Engineer: A tryptophan in a helix near the target's C-terminus marks this site. The target is Immunity protein 35 of a polymorphic toxin system, from the Terrabacteria group.

Target sequence: MASPPESTKTSLRQRLLARARERWPQLATVNVRHHGAFAYITGELADGTTLPLMRLRYTGSARDWGFAIYRASHEDYENSILPSGYPFGTPQEALDCACGLYLNDTTAWLKPPTN

Starting minibinder, 74 residues: SLFKNMKFPPEFQQAFQFFVHLLYLTPGYEDWSEEEYEKFFEKNREKLIILVGSDEAFEEFKRRFLEGLREARQ

Co-folded model of the target and the binder:
């Protein structure tokens, strides 16, 4: 599987940070670690807690990523379905899915991002 | 996975996906008794009602989920 280009890595981080600032003020920041085709996303809370959120799989586009949710139950990632009903989505859709779950805001599942 | 063969009508699909994601946060859910699942459903009733629309729909969703769980474990 091909790794994302450096410009795509930068774009991913910028999109996630912008969405976090816009929708998820509980997050002090978002961190992205790349390995192969995968991007591993964690959130940092104001108290210093690191919150594993999701894994995104590069598909050839900076706007459309394969989605896996972090499973605290198994300390791993599980390919799963976004609230849209698709296993792929934008970085913003993915962040809203994971944060709606881990930050306990079910409204994120009712109103997918407009893009 | 335990949930792969569970089928739900369209009105319950989003609640099903949400509930499965909630289970993913909780160590040991695969080994829970039905009583433990019932407690978890009750803990999350208000969130699930947002997605299914009513107390009646919540009870029907829960009934279907537990039935599917029993079938998956046989």
């Amino acid at each position: 599987m091909a790794s994302p280009p450096e410009s795509t890595k930068t774009s991913l981080r910028q999109r996630l940070l912008a969405r976090a600032r816009e929708r998820w003020p509980q997050l002090a920041t978002v961190n992205v670690r790349h390995h192969g085709a995968f991007a591993y996303i964690t959130g940092e809370l104001a108290d210093g807690t690191t919150l594993p959120l999701m894994r995104l799989r590069y598909t050839g586009s900076a706007r459309d990523w394969g989605f896996a949710i972090y499973r605290a139950s198994h300390e791993d990632y599980e390919n799963s379905i976004l609230p849209s009903g698709y296993p792929f989505g934008t970085p913003q859709e993915a962040l809203d899915c994971a944060c709606g779950l881990y930050l306990n805001d079910t409204t994120a599942w009712l109103k997918p991002p407009t893009n | 996975s335990l949930f792969k063969n569970m089928k739900f009508p369209p009105e319950f699909q989003q609640a099903f996906q949400f509930f499965v994601h909630l289970l993913y946060l909780t160590p040991g859910y695969e080994d829970w008794s039905e009583e433990e699942y019932e407690k978890f459903f009750e803990k999350n009733r208000e969130k699930l009602i947002i997605l299914v629309g009513s107390d009646e729909a919540f009870e029907e969703f829960k009934r279907r989920f537990l039935e599917g769980l029993r079938e998956a474990r046989q």

How do they meet?

Analyst: Every structure and outcome here comes from prediction, with no affinity measured. The binder's first helix lies against that tryptophan, W109, and the target's I69 and L101. The following loop meets target S73 and H74, and the second helix reaches target T106 and L110. Each variant makes one swap in the parent, the best design so far.

Engineer: What does E30→N do? This binder loop glutamate only grazes target H74.

Analyst: It is predicted to weaken binding greatly. No reliable bound arrangement emerges. Losing the charge may matter, but so faint a contact hardly explains the drop.

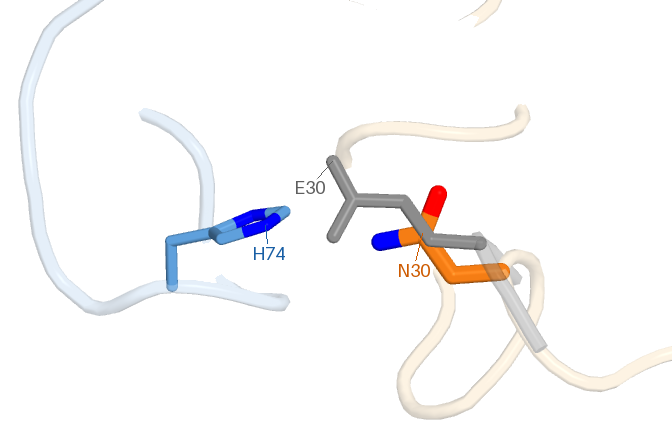
E30→N near target H74, with the old side chain gray, the new one orange and target residues blue. Only one of the repeated predictions is pictured each time, with dashes for its possible hydrogen bonds; the discussion ignores those that don't recur across predictions.

Engineer: And Y24→Q in the first helix? The tyrosine rests on target I69, R71 and E78, and its backbone hydrogen-bonds to A72 and S73.

Analyst: That is predicted to diminish binding sharply. The binder's placement becomes uncertain, suggesting that the broad ring helps seat this stretch of backbone.

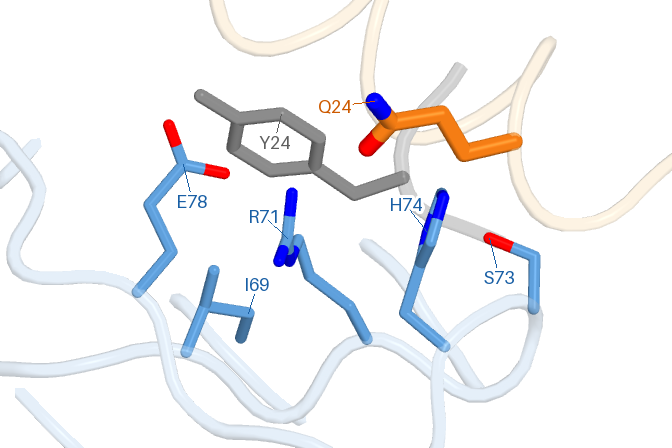
Y24→Q with target I69, R71, S73 and E78.

Engineer: In the second helix, I50 leans on target L110. What about I50→A?

Analyst: The swap is predicted to weaken binding. Alanine keeps no lasting contact with the target, probably because a methyl group cannot reach the leucine.

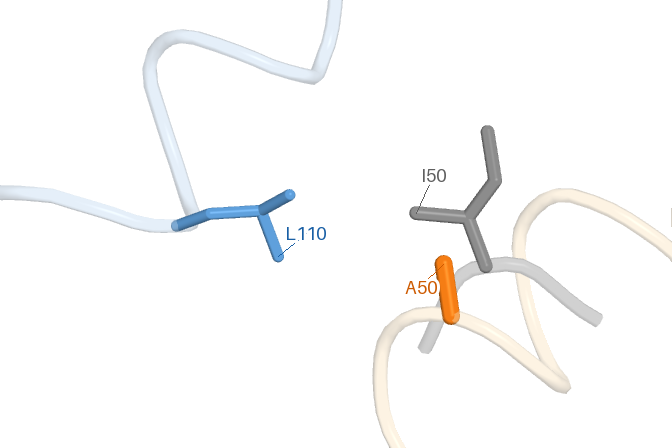
I50→A beside target L110.

Engineer: How does L25→F fare, where the first helix touches target L101 and Y102?

Analyst: Phenylalanine is predicted to diminish binding severely. The complex is no longer modelled dependably. The ring is still hydrophobic, so its size or shape is the likelier problem.

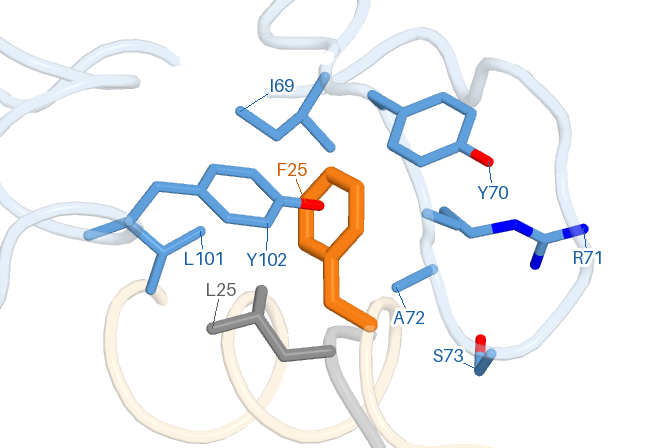
L25→F laid onto the parent's pose, near target I69, L101 and Y102.

Engineer: And L25→Y, against the same target pair?

Analyst: It too is predicted to weaken binding greatly. No convincing fit appears. Tyrosine may crowd the space while burying a hydroxyl that needs a partner.

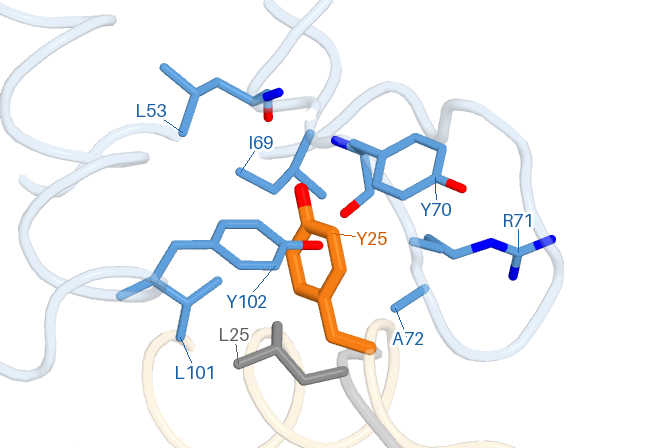
L25→Y laid onto the parent's pose, near target L53, L101 and Y102.

Engineer: What if I50→Y replaces the isoleucine lying on target L110?

Analyst: This variant is predicted to diminish binding steeply. Tyrosine touches target T107 and L110, and binder Q14 gains target P83, but binder H21 loses target W109 and binder Y29 loses target S73. The bulky ring may shift the whole binder.

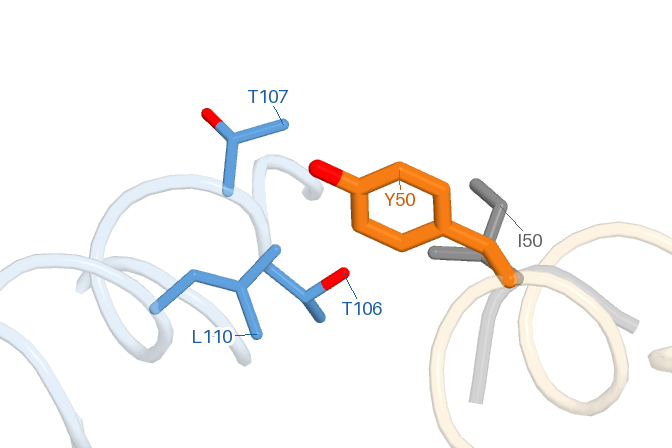
I50→Y with target T106, T107 and L110.

Engineer: Binder loop residue Y29 sits against target S73 and H74. What follows from Y29→M?

Analyst: Methionine is predicted to weaken binding by a wide margin. The binder finds no settled position, perhaps because a flexible chain cannot replace a flat ring against the histidine.

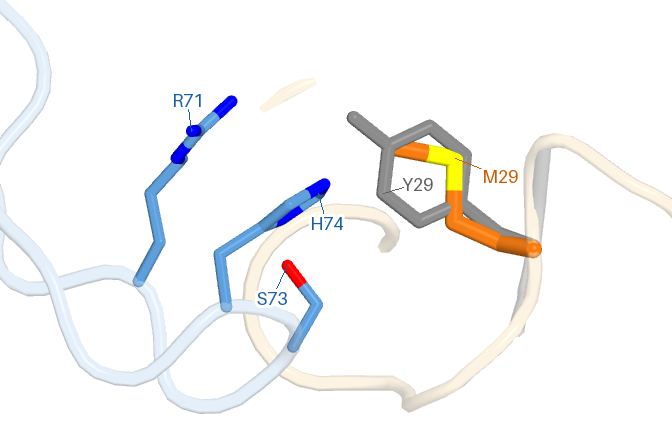
Y29→M laid onto the parent's pose, near target R71, S73 and H74.

Engineer: What about L25→H, at the leucine touching target L101 and Y102?

Analyst: That is predicted to diminish binding heavily. Its docking is uncertain. With phenylalanine and tyrosine faring similarly, the spot seems to prefer a compact aliphatic side chain to a ring.

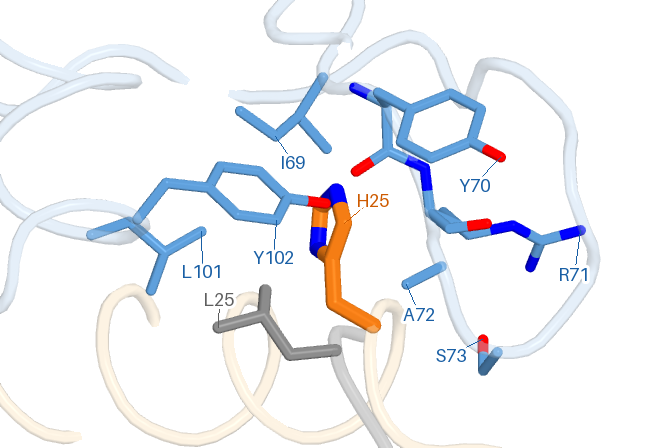
L25→H laid onto the parent's pose, near target I69, L101 and Y102.

Engineer: And I50→R, putting a charge where isoleucine meets target L110?

Analyst: Arginine is predicted to weaken binding. It hydrogen-bonds to target T106, and binder Q14 bonds to the target's P83 backbone, but its own contact with L110 goes. The polar gains apparently do not repay that hydrophobic loss.

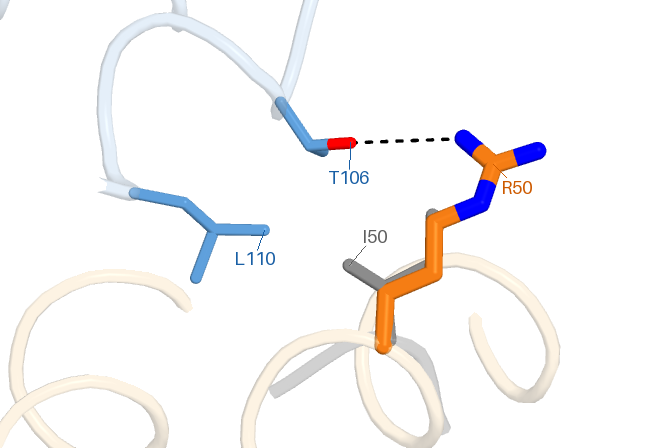
I50→R with target T106 and L110.

Engineer: T26 in the binder loop just brushes target S73. How does T26→V do?

Analyst: It is predicted to boost binding, and this variant replaces the starting design as parent. Valine also just brushes S73, while binder Q14 gains a hydrogen bond to the target's P83 backbone. Local contacts do not explain the benefit, though trading a hydroxyl for a methyl might settle the loop.

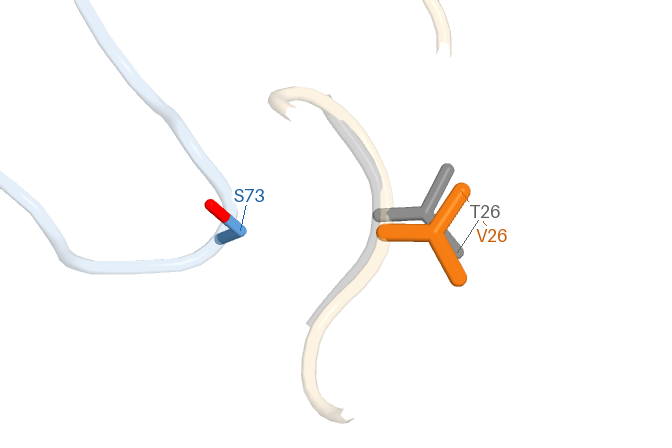
T26→V near target S73.

Engineer: On that parent, what does Y29→R do to the contact with target S73 and H74?

Analyst: The swap is predicted to diminish binding drastically. No trustworthy complex results. Like methionine, arginine offers length without an aromatic ring, which may be what this target loop needs.

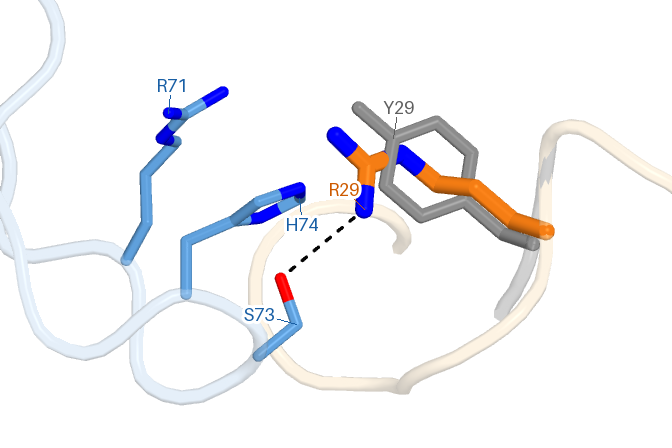
Y29→R with target R71, S73 and H74.

Engineer: And Y24→V, replacing the ring on target I69, R71 and E78?

Analyst: Valine is predicted to weaken binding greatly. The binder cannot be placed with confidence. A short, branched side chain probably cannot span the surface that tyrosine covers.

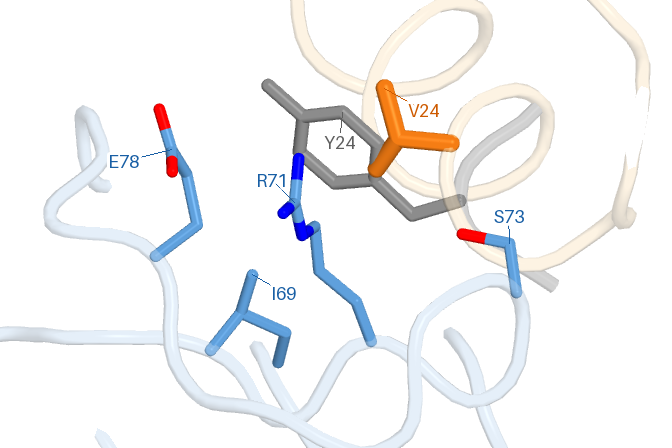
Y24→V laid onto the parent's pose, near target I69, R71, S73 and E78.

Engineer: Q14 in the first helix hydrogen-bonds to the target backbone at P83 and W109. What about Q14→K?

Analyst: This one is predicted to strengthen binding greatly, and it joins V26 in the parent. Lysine keeps the W109 backbone bond and lies against P83 and W109, while binder Q17 also meets W109. Its hydrocarbon stem likely suits those rings, and its positive tip may suit carbonyls at the end of the target helix.

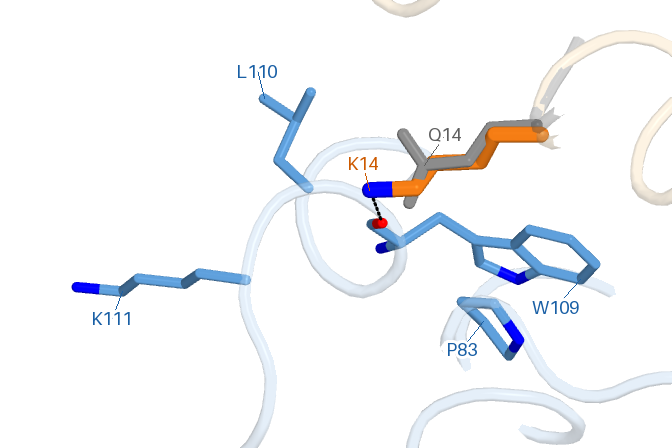
Q14→K with target P83, W109, L110 and K111.

Engineer: Further along that binder helix, H21 touches target I69, L101 and W109 and hydrogen-bonds to S80. What comes of H21→F?

Analyst: Phenylalanine is predicted to boost binding and is carried forward. It gives up the hydrogen bond but keeps those neighbours and adds target F67 and C97. A nonpolar ring probably suits this largely hydrophobic pocket better. Other contacts shift too: binder F18 gains target L101, for instance, while binder L51 loses target L110.

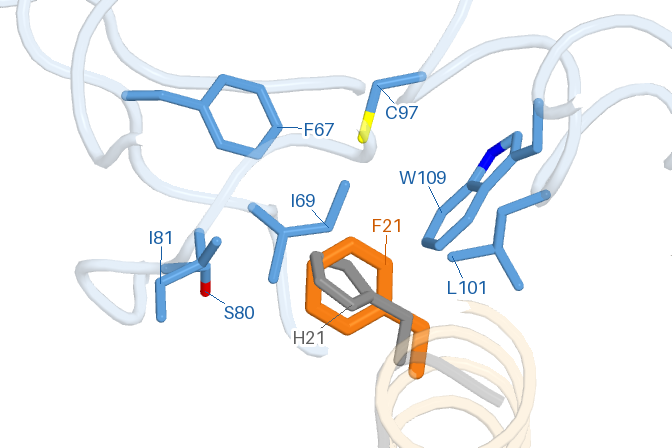
H21→F among target F67, I69, S80, C97, L101 and W109.

Engineer: How does Y24→Q fare in this parent, where tyrosine still covers target I69, R71 and E78?

Analyst: Again it is predicted to diminish binding sharply. Glutamine keeps the backbone bonds and R71, and hydrogen-bonds to E78, but loses I69. Binder Y29 also leaves target S73 and H74, and binder E30 loses the hydrogen bond it makes to H74 in the parent. The ring seems to support the neighbouring loop as well.

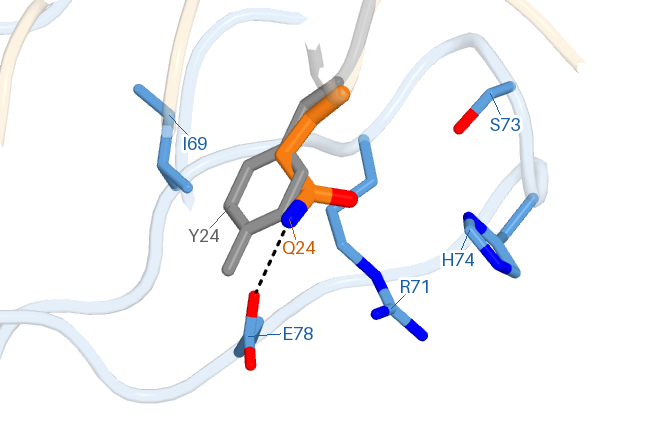
Y24→Q with target I69, R71, S73, H74 and E78.

Engineer: What about V26→D, at the loop position that skims target S73?

Analyst: Aspartate is predicted to weaken binding. It hardly reaches S73 either, yet binder Y29 loses target S73 and binder E30 loses its bond to target H74. A charge here may disturb the loop, consistent with nonpolar valine outdoing threonine.

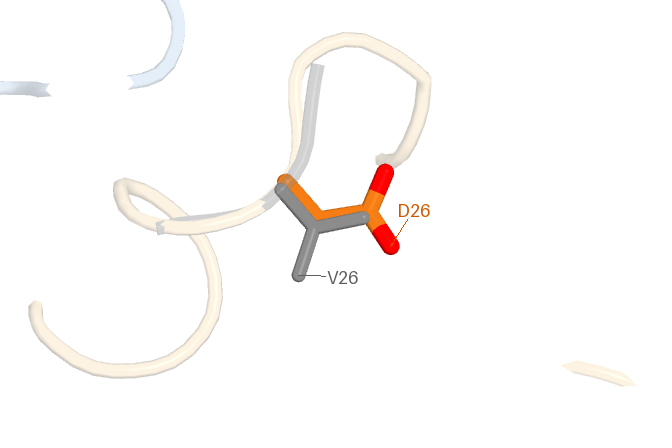
V26→D, with no target residue close enough to draw.

Engineer: F18 in the first helix rests on target L101, T106 and W109. What does F18→E do?

Analyst: It is predicted to diminish binding severely. No clear binding mode remains, plausibly because burying a carboxylate against leucine and tryptophan is costly.

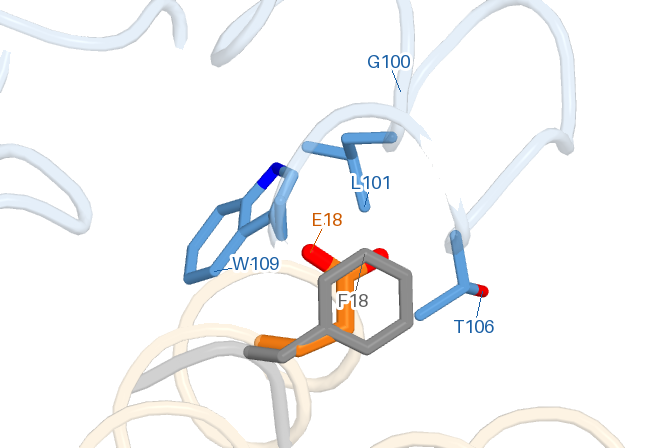
F18→E laid onto the parent's pose, near target L101, T106 and W109.

Engineer: And F18→L, on that same target patch?

Analyst: Leucine is predicted to weaken binding, though less than glutamate. It retains target T106 and W109 but misses L101. Binder I50 and L51 lose target T106, with L51 gaining W109. Hydrophobicity seems to do part of the job, and the ring's reach the rest.

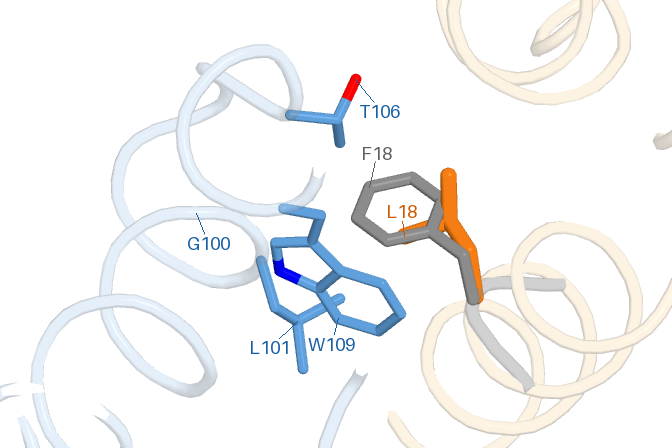
F18→L with target G100, L101, T106 and W109.

Engineer: Which design comes out best overall?

Analyst: T26→V/Q14→K/H21→F, which is predicted to strengthen binding greatly over the start and has a confidently modelled interface.

Its sequence: SLFKNMKFPPEFQKAFQFFVFLLYLVPGYEDWSEEEYEKFFEKNREKLIILVGSDEAFEEFKRRFLEGLREARQ

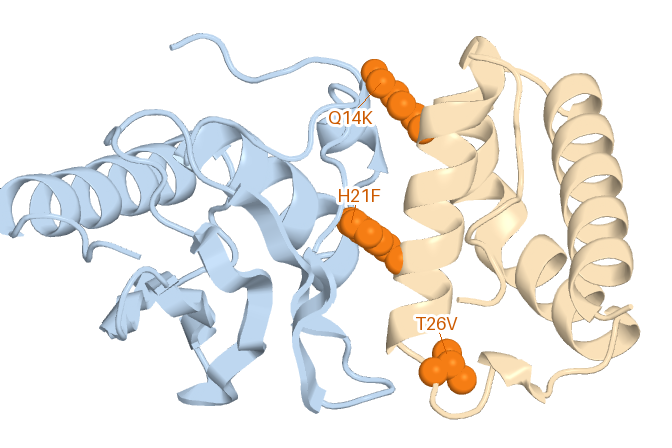
The final complex, with the target pale blue, the binder pale orange and the changed side chains as orange spheres.

Engineer: So what does this target want from a binder?

Analyst: The predictions favor a hydrophobic face on the first helix: F18 and F21 against target L101 and W109, and a compact L25 against target L101 and Y102. At one end, binder K14 bonds to the target backbone at W109 and L110. At the other, binder Y24 covers target I69, R71 and E78 while pairing its backbone with A72 and S73.

In the binder loop, they favor nonpolar V26, with aromatic Y29 and acidic E30 beside target H74. In the second helix, they favor a medium-sized aliphatic I50 on target L110.

The swaps to avoid put rings at binder position 25, acids at 18 or 26, or asparagine at 30, remove the rings at 18, 24 or 29, or make 50 tiny, bulky or charged. In these models, a new hydrogen bond does not make up for lost hydrophobic contact.